The binder covered a β-sheet edge and the neighbouring loops on a bacterial lyase, a surface that combines exposed backbone with aromatic and aliphatic side chains.

Target sequence: MIEPLTPGQGARRVWADSQGAVWVSEWNSGHVSRYQPDTGTWTSWELPGDDPSTYAVYVDDTDTVWLSDFTANALVRFDPTTETFAEFRLPHQPGDVRQILGRSREVWGAESSADHLVLIRPTG

Starting nanobody (VHH): QVQLQESGGGLVQAGGSLRLSCAASGSISSIKSMGWYRQAPGKQRELLASITSGGSTTYADSVKDRFTISRDNAKNTVYLQINSLKPEDTAVYYCNSVYDYPDGWEIQYWGQGTQVTVSS

Predicted starting complex, target first:
Amino acid sequence: MIEPLTPGQGARRVWADSQGAVWVSEWNSGHVSRYQPDTGTWTSWELPGDDPSTYAVYVDDTDTVWLSDFTANALVRFDPTTETFAEFRLPHQPGDVRQILGRSREVWGAESSADHLVLIRPTG
Amino acid sequence: QVQLQESGGGLVQAGGSLRLSCAASGSISSIKSMGWYRQAPGKQRELLASITSGGSTTYADSVKDRFTISRDNAKNTVYLQINSLKPEDTAVYYCNSVYDYPDGWEIQYWGQGTQVTVSS
């Protein structure tokens, strides 16, 4: 068992990146954390906004991290190389996305309260 | 609740018609576009028709003379009239809505679909 950096963080989902690091959504803390098994090192970032509540995590084929935030009613993109967040507020509320999956250039969320799928992608 | 709701599918004989409905909880006049797709077993999902917030329509060549997309902003509903149905039109029919975001991103919502079965 791997213990996260923040006590009581409320881990919900995990996803590995291409380098073998494990990304964790932390519901209670509003952080996304990265664990590097080779060194045992944790790093943590707080999602933007007031009192974020993150549930889903997914790492795409470019090692970009995707999260859901129930407080913001959004999908959130995190670039670990620049340590920057982008927020995509969902058109319908509540979205309650608990699961994110994807493929190249497509990120899919399951809106659990509505039993519908949401897709985010670049245009063009 | 805030969702896309497809309806109007069913069993119909060849040569018949159906009117599929896709109701949205929010105003459809502010959505970039709404579209109808279908997917038959073992095949890829295909776009059939789309309609923009400005009323522009697009149709797949395979259906453009038999299918008509329309919208009713007062009911927040998009329709697909599907005429002269053939057994090859048997599929699950899906509606989606597309929202634009800044910086070259979009979000789409997809419904669960409605089954259309065309008997010979």
């Amino acid at each position: 068992m791997i213990e996260p950096l923040t006590p009581g963080q409320g881990a919900r989902r995990v996803w590995a990146d291409s380098q073998g690091a494990v990304w964790v959504s932390e519901w209670n803390s509003g952080h996304v954390s990265r664990y590097q098994p080779d060194t045992g090192t944790w790093t943590s970032w707080e999602l933007p906004g007031d009192d974020p509540s993150t549930y889903a995590v997914y790492v795409d084929d470019t090692d970009t991290v995707w999260l859901s935030d129930f407080t913001a009613n959004a999908l959130v993109r995190f670039d670990p190389t620049t340590e920057t967040f982008a927020e995509f507020r969902l058109p319908h509320q509540p979205g309650d996305v608990r699961q994110i999956l994807g493929r190249s250039r497509e990120v899919w969320g399951a809106e659990s309260s509505a039993d519908h799928l949401v897709l985010i992608r670049p245009t063009g | 609740q805030v969702q896309l709701q497809e309806s109007g599918g069913g069993l119909v004989q060849a040569g018949g018609s159906l009117r599929l409905s896709c109701a949205a909880s929010g105003s459809i006049s502010s959505i970039k576009s709404m579209g109808w797709y279908r997917q038959a077993p073992g095949k890829q999902r295909e776009l059939l028709a789309s309609i923009t917030s400005g009323g522009s329509t697009t149709y797949a060549d395979s259906v453009k003379d038999r299918f008509t997309i329309s919208r009713d902003n007062a009911k927040n509903t998009v329709y697909l009239q599907i005429n002269s149905l053939k057994p090859e039109d048997t599929a699950v029919y899906y509606c989606n809505s597309v929202y634009d975001y800044p910086d070259g991103w979009e979000i789409q919502y997809w419904g669960q679909g409605t089954q259309v079965t065309v008997s010979s």

Numbering is sequential along each chain rather than by an antibody scheme. The nanobody's CDR3 ran alongside the sheet, pairing its backbone with target L119, R121 and T123. Binding effects were judged computationally, so every structure and outcome here is a prediction, not a measurement.

## Mutant 1

Y101D/W105Q/E106M/Y109H was predicted to make a far looser binder than the starting design, which remained the incumbent. No reliable pose emerged. Binder W105 had rested against target W66, R77, F88, I120, R121 and P122, a surface glutamine probably could not cover. Methionine also could not keep binder E106's salt bridge to target R121.

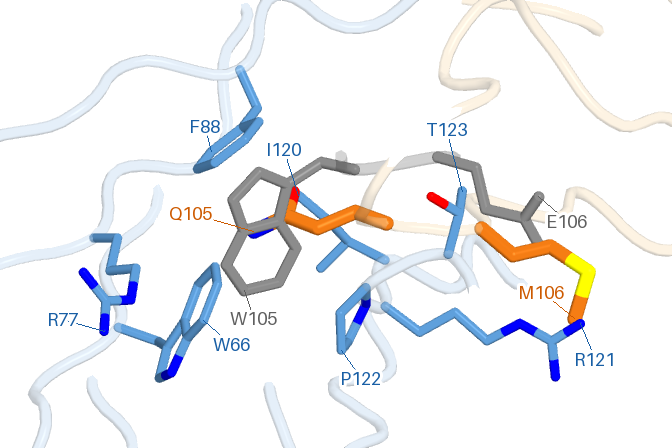
W105Q and E106M are overlaid on the earlier pose near target W66, F88 and R121, with old side chains gray, new ones orange and target residues blue. These views use one predicted model apiece and draw its polar contacts as dashes; some don't hold up in repeat predictions, and the text doesn't count them.

## Mutant 2

After Y99F/Y101Q/P102R/I107L, modelled affinity was much higher, and this became the incumbent. Binder R102 reached target A86 and F88, where proline had made no lasting contact. Binder L107 kept target P91 and I120 and added L90 and V118. Binder F99 still touched target P91, while binder Q101 retained the hydrogen bond to target R89's backbone. Broader packing plausibly explains the gain, though no edit was isolated.

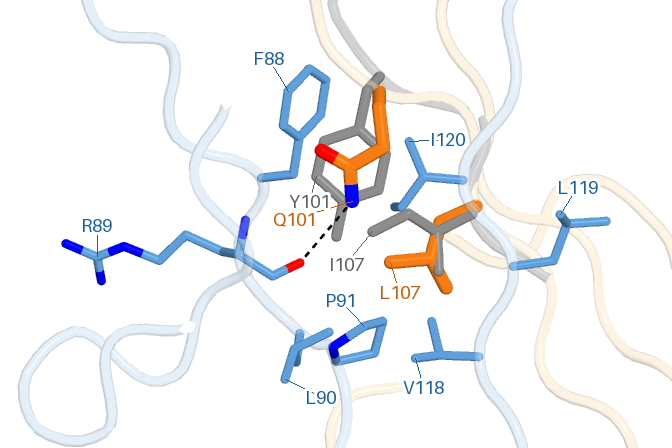
I107L and Y101Q are shown with target F88, R89, P91, V118 and I120.

## Mutant 3

For R102Y/W105Y/Q108P, the computed verdict was a badly impaired binder. Its placement was uncertain. Binder Q108 had paired with target L119 through the backbone, and proline, lacking an amide hydrogen, probably disrupted that pairing. Tyrosine also offered less ring surface than binder W105.

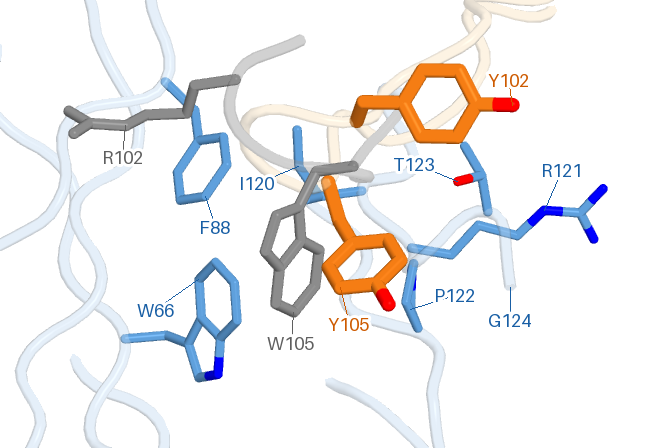
W105Y and R102Y are overlaid on the earlier pose near target W66, F88 and I120.

## Mutant 4

I31G/F99Y/Q108Y computed as positive for binding and replaced the incumbent. Binder Y108 kept the backbone pairing with target L119 and added packing and a hydrogen bond to target R121. Tyrosine suits an arginine neighbour, offering both a flat ring and a hydroxyl. Binder Y99 still met target P91, and binder position 31 had no stable contact before or after. Elsewhere, binder Q1, Q3 and I28 gained contacts, while binder E106 stopped packing against target R121, so the credit may be shared.

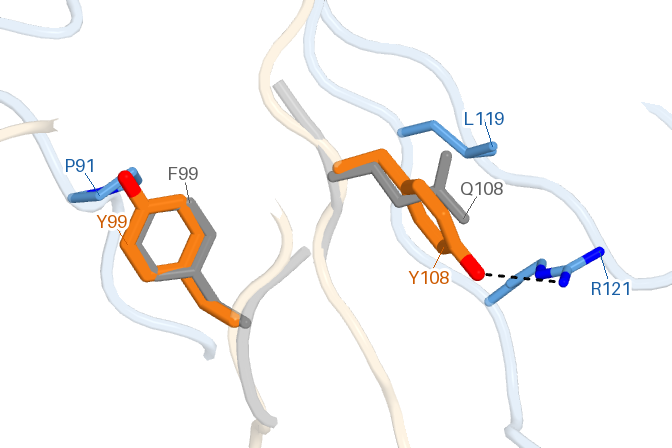
Q108Y and F99Y are shown with target P91, L119 and R121.

## Mutant 5

Y99W/G104L was expected to bind far more loosely than the incumbent. Binder W99 kept target P91 and gained packing and hydrogen bonds at target R89 and L90, while binder L104 preserved the backbone bonds to target T123. However, binder Q1 lost its bond to target S113, and binder Q3 lost target H92. The larger ring may have displaced the N-terminus, but the contacts do not clearly explain so large a drop.

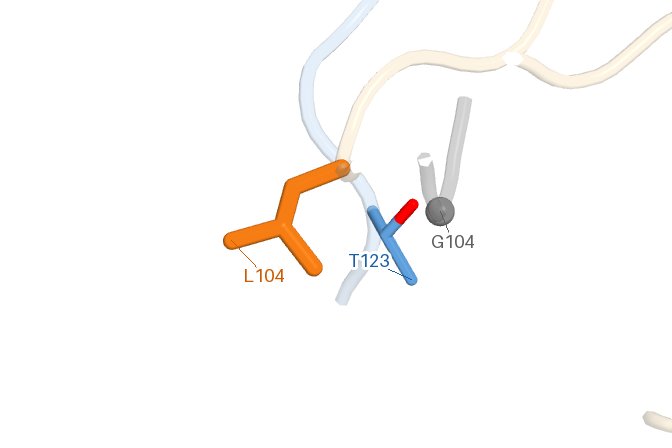
G104L is shown beside target T123.

## Mutant 6

After Y99I/D103H/G104A/Y109H, predicted affinity was much lower. The complex could not be modelled with confidence. Binder Y109 had lain against target P91, H116 and V118 and hydrogen-bonded to target E111, a span the shorter histidine may not have managed.

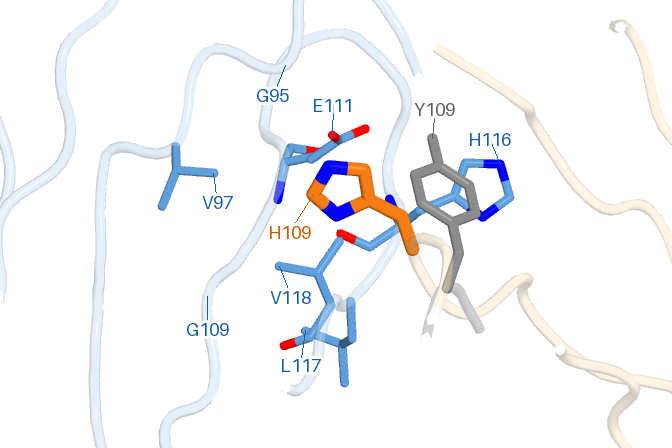
Y109H is overlaid on the earlier pose near target E111, H116 and V118.

## Mutant 7

The prediction for W105H/E106D/Y108I was a severely impaired binder. With no dependable pose, the likeliest reading is lost aromatic surface: histidine offered less to the patch around target W66 and F88, and isoleucine had neither ring nor hydroxyl for target R121.

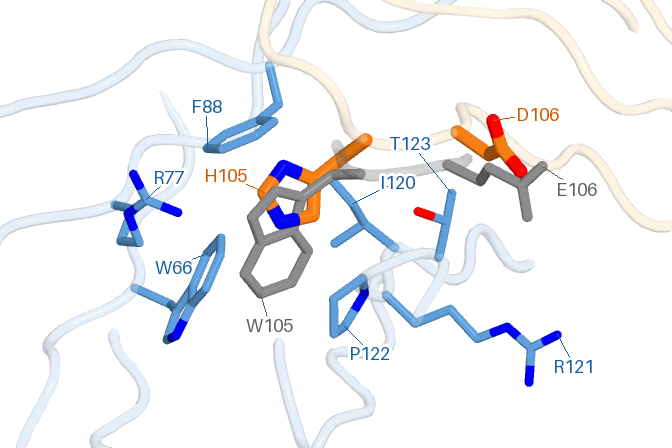
W105H and E106D are overlaid on the earlier pose near target W66, F88, R121 and T123.

## Mutant 8

Computed against the incumbent, D103G/G104D was positive for binding, and both edits were carried forward. Binder G103 gave up a salt bridge to target R77, binder D104 kept the backbone bonds to target T123, and binder R102 gained a hydrogen bond to target E87's backbone. Moving the glycine may have eased the turn enough to outweigh the lost charge pair.

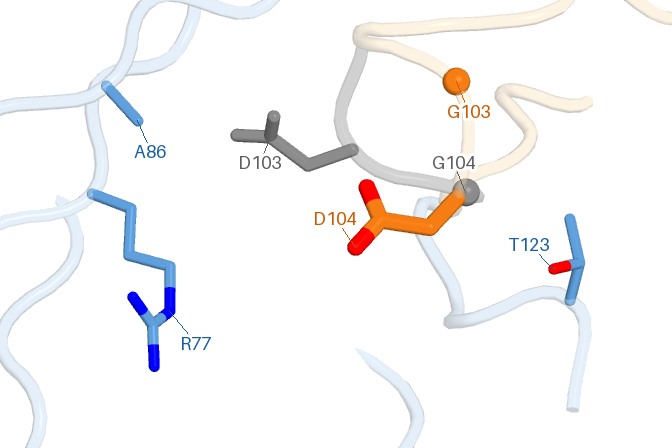
G104D and D103G are shown with target R77, A86 and T123.

## Mutant 9

W105Y/L107F likely made a much looser binder, by prediction. No trustworthy pose was found. Binder L107 had fitted against target P91, V118 and I120, where phenylalanine may have been too bulky, while tyrosine probably underfilled binder W105's site.

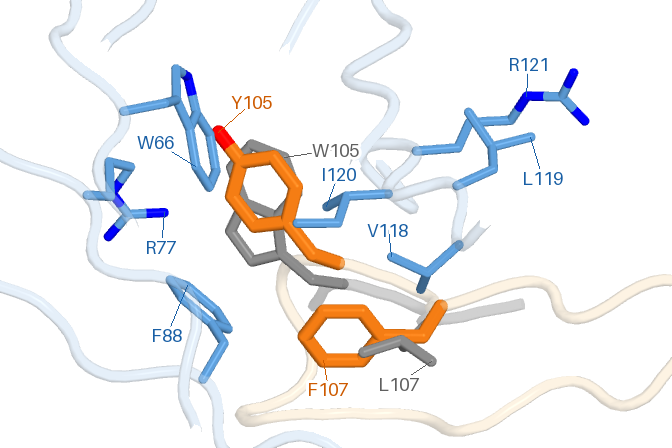
W105Y and L107F are shown with target W66, F88, V118 and I120.

## Mutant 10

After I28K/Y99R/L107Y/Y108D, expected affinity was far lower. The binding mode was unresolved. Binder I28, Y99 and L107 had all touched target P91, whose nonpolar ring probably made a poor partner for the new charged or polar groups. Aspartate also removed binder Y108's ring from target L119 and R121.

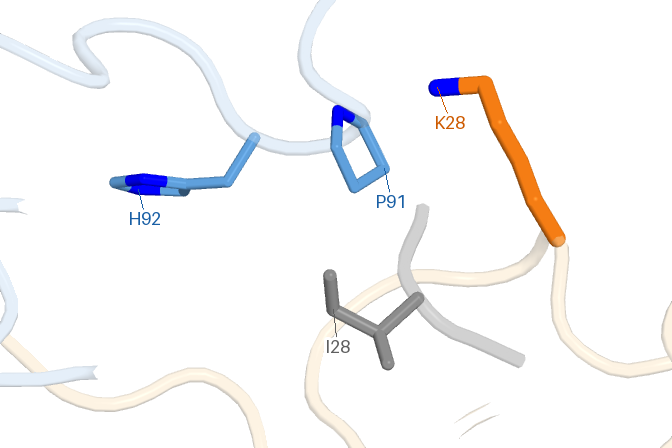
I28K is overlaid on the earlier pose beside target P91 and H92.

## Mutant 11

For R102Y/D104L/W105A/Y109E, the modelled verdict was a greatly impaired binder. The pose changed: binder A105 now paired with the backbone of target L117 and L119, and binder L104 moved to target W108, L117 and V118. Binder E109 landed on target F88, while binder Y102 had no persistent partner. Losing the large aromatics may have let the loop leave its register.

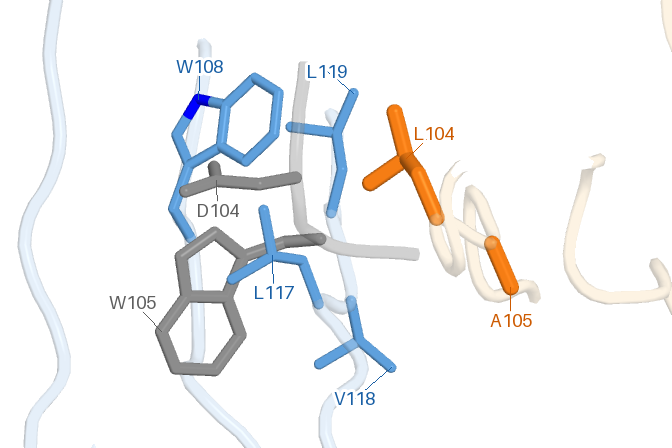
W105A and D104L are shown with target W108, L117, V118 and L119, with the old binder overlaid on the new pose.

## Mutant 12

R102T/D104G/E106P computed as strongly negative for binding. It had no convincing placement. Proline probably disturbed binder E106's backbone pairing with target R121, and threonine lacked the reach that had brought binder R102 to target A86, E87 and F88.

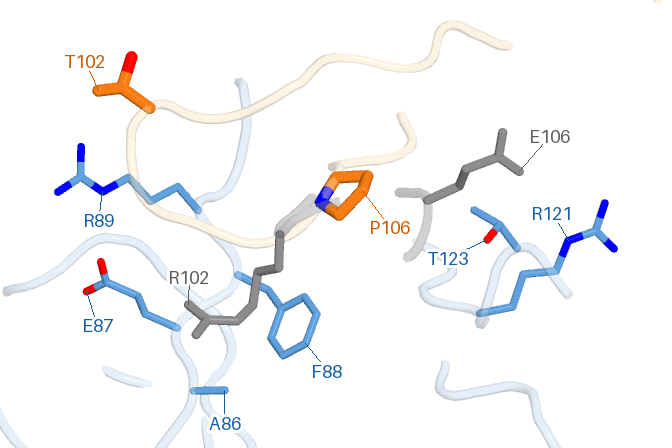
E106P and R102T are overlaid on the earlier pose near target A86, E87, F88 and R121.

## Mutant 13

T52S/Q101E/R102Y/L107I was predicted to give a far looser binder than the incumbent. Its pose was too uncertain to interpret. Binder T52 had made no regular target contact, so suspicion falls on CDR3, where binder Q101 and R102 had bonded to the backbone of target R89 and E87. Charged glutamate cannot donate a side-chain hydrogen bond as glutamine can.

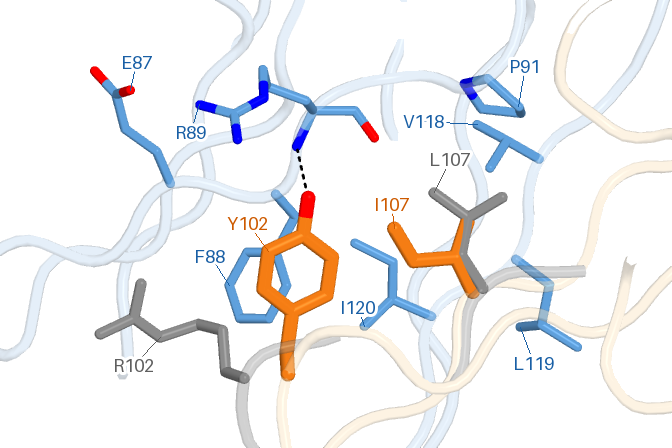
L107I and R102Y are shown with target E87, F88, P91, V118 and I120.

## Mutant 14

After T52S/R102P/Y108Q, computed affinity was much lower. Binder P102 only grazed target F88, losing A86 and E87. Binder Q108 kept target L119 but lost R121, and binder S52 stayed out of contact. Undoing two earlier edits together suggests that at least one of them mattered.

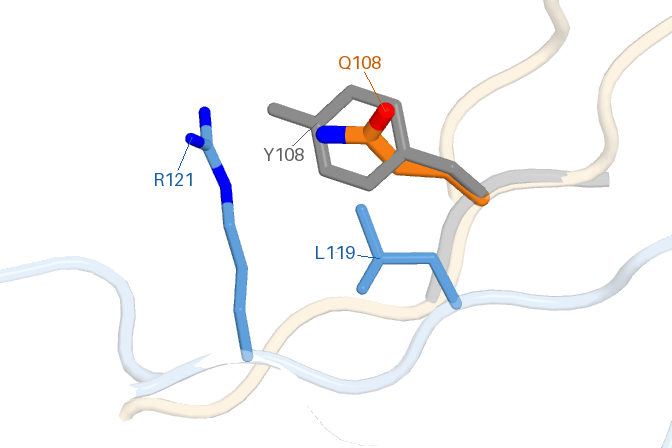
Y108Q is shown with target L119 and R121.

## Mutant 15

The predicted verdict on S27G/Q101R/L107Y was a heavily impaired binder. No credible complex emerged. Glycine removed the hydroxyl of binder S27, which had hydrogen-bonded to target P91's backbone, and tyrosine may have crowded the space beside target V118 and I120.

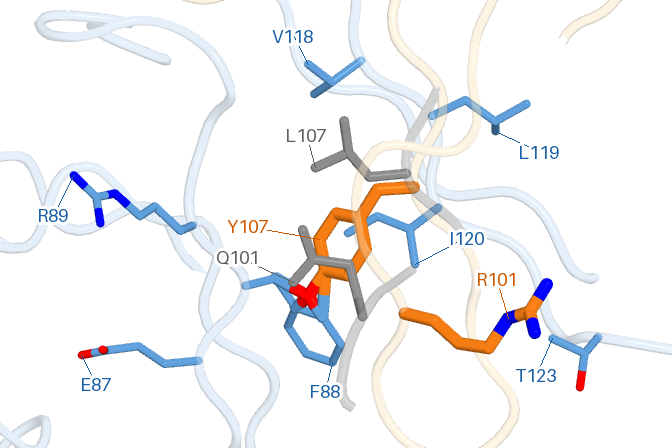
L107Y and Q101R are shown with target F88, R89, V118 and I120.

## Mutant 16

Y99T/D104N/Y108F computed as sharply negative for binding. Binder T99 no longer reached target P91, and binder F108 kept its packing but lost the hydrogen bond to target R121. Binder N104 preserved the backbone bonds to target T123. Several of the binder's N-terminal contacts also disappeared, and gains elsewhere, including a salt bridge from binder E106 to target R121, apparently did not compensate.

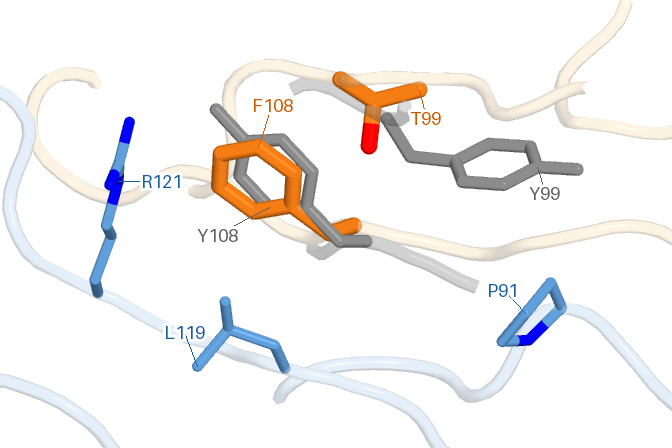
Y108F and Y99T are shown with target P91, L119 and R121.

## The resulting design

Mutant 8 was the best overall, predicted to bind far better than the start and with a confidently modelled interface. It carried I31G/Y101Q/P102R/D103G/G104D/I107L/Q108Y.

Final sequence: QVQLQESGGGLVQAGGSLRLSCAASGSISSGKSMGWYRQAPGKQRELLASITSGGSTTYADSVKDRFTISRDNAKNTVYLQINSLKPEDTAVYYCNSVYDQRGDWELYYWGQGTQVTVSS

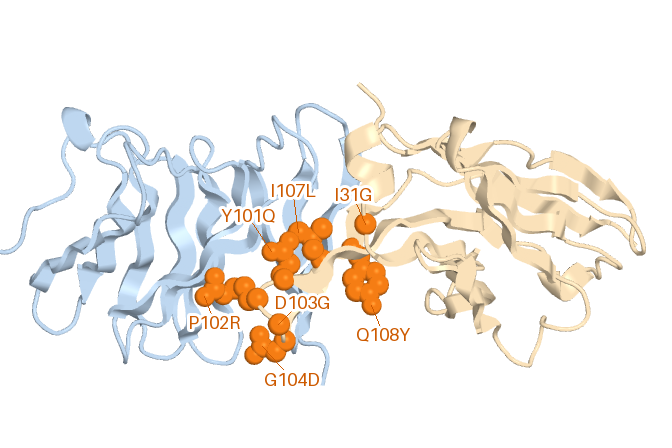
The whole final complex is shown with the target pale blue, the binder pale orange and side chains that differ from the start as orange spheres.

Every mutant combined edits, so preferences at individual positions are inferences. The predictions favored an extended binder strand, with positions 104, 106, 108 and 110 paired to the backbone of target T123, R121, L119 and L117.

Along that strand, they favored tryptophan at 105 for the broad patch around target W66 and F88, and leucine at 107 for target P91, V118 and I120. Tyrosines at binder 108 and 109 combined packing with hydrogen bonds to target R121 and E111. Nearby, the preferred binder had tyrosine or phenylalanine at 99 against target P91, long hydrogen-bonding side chains at Q101 and R102, and a G103–D104 turn.

The predictions argued against replacing binder W105 or Y109, putting proline at 106 or 108, placing an aromatic ring at 107, or bringing charges against target P91.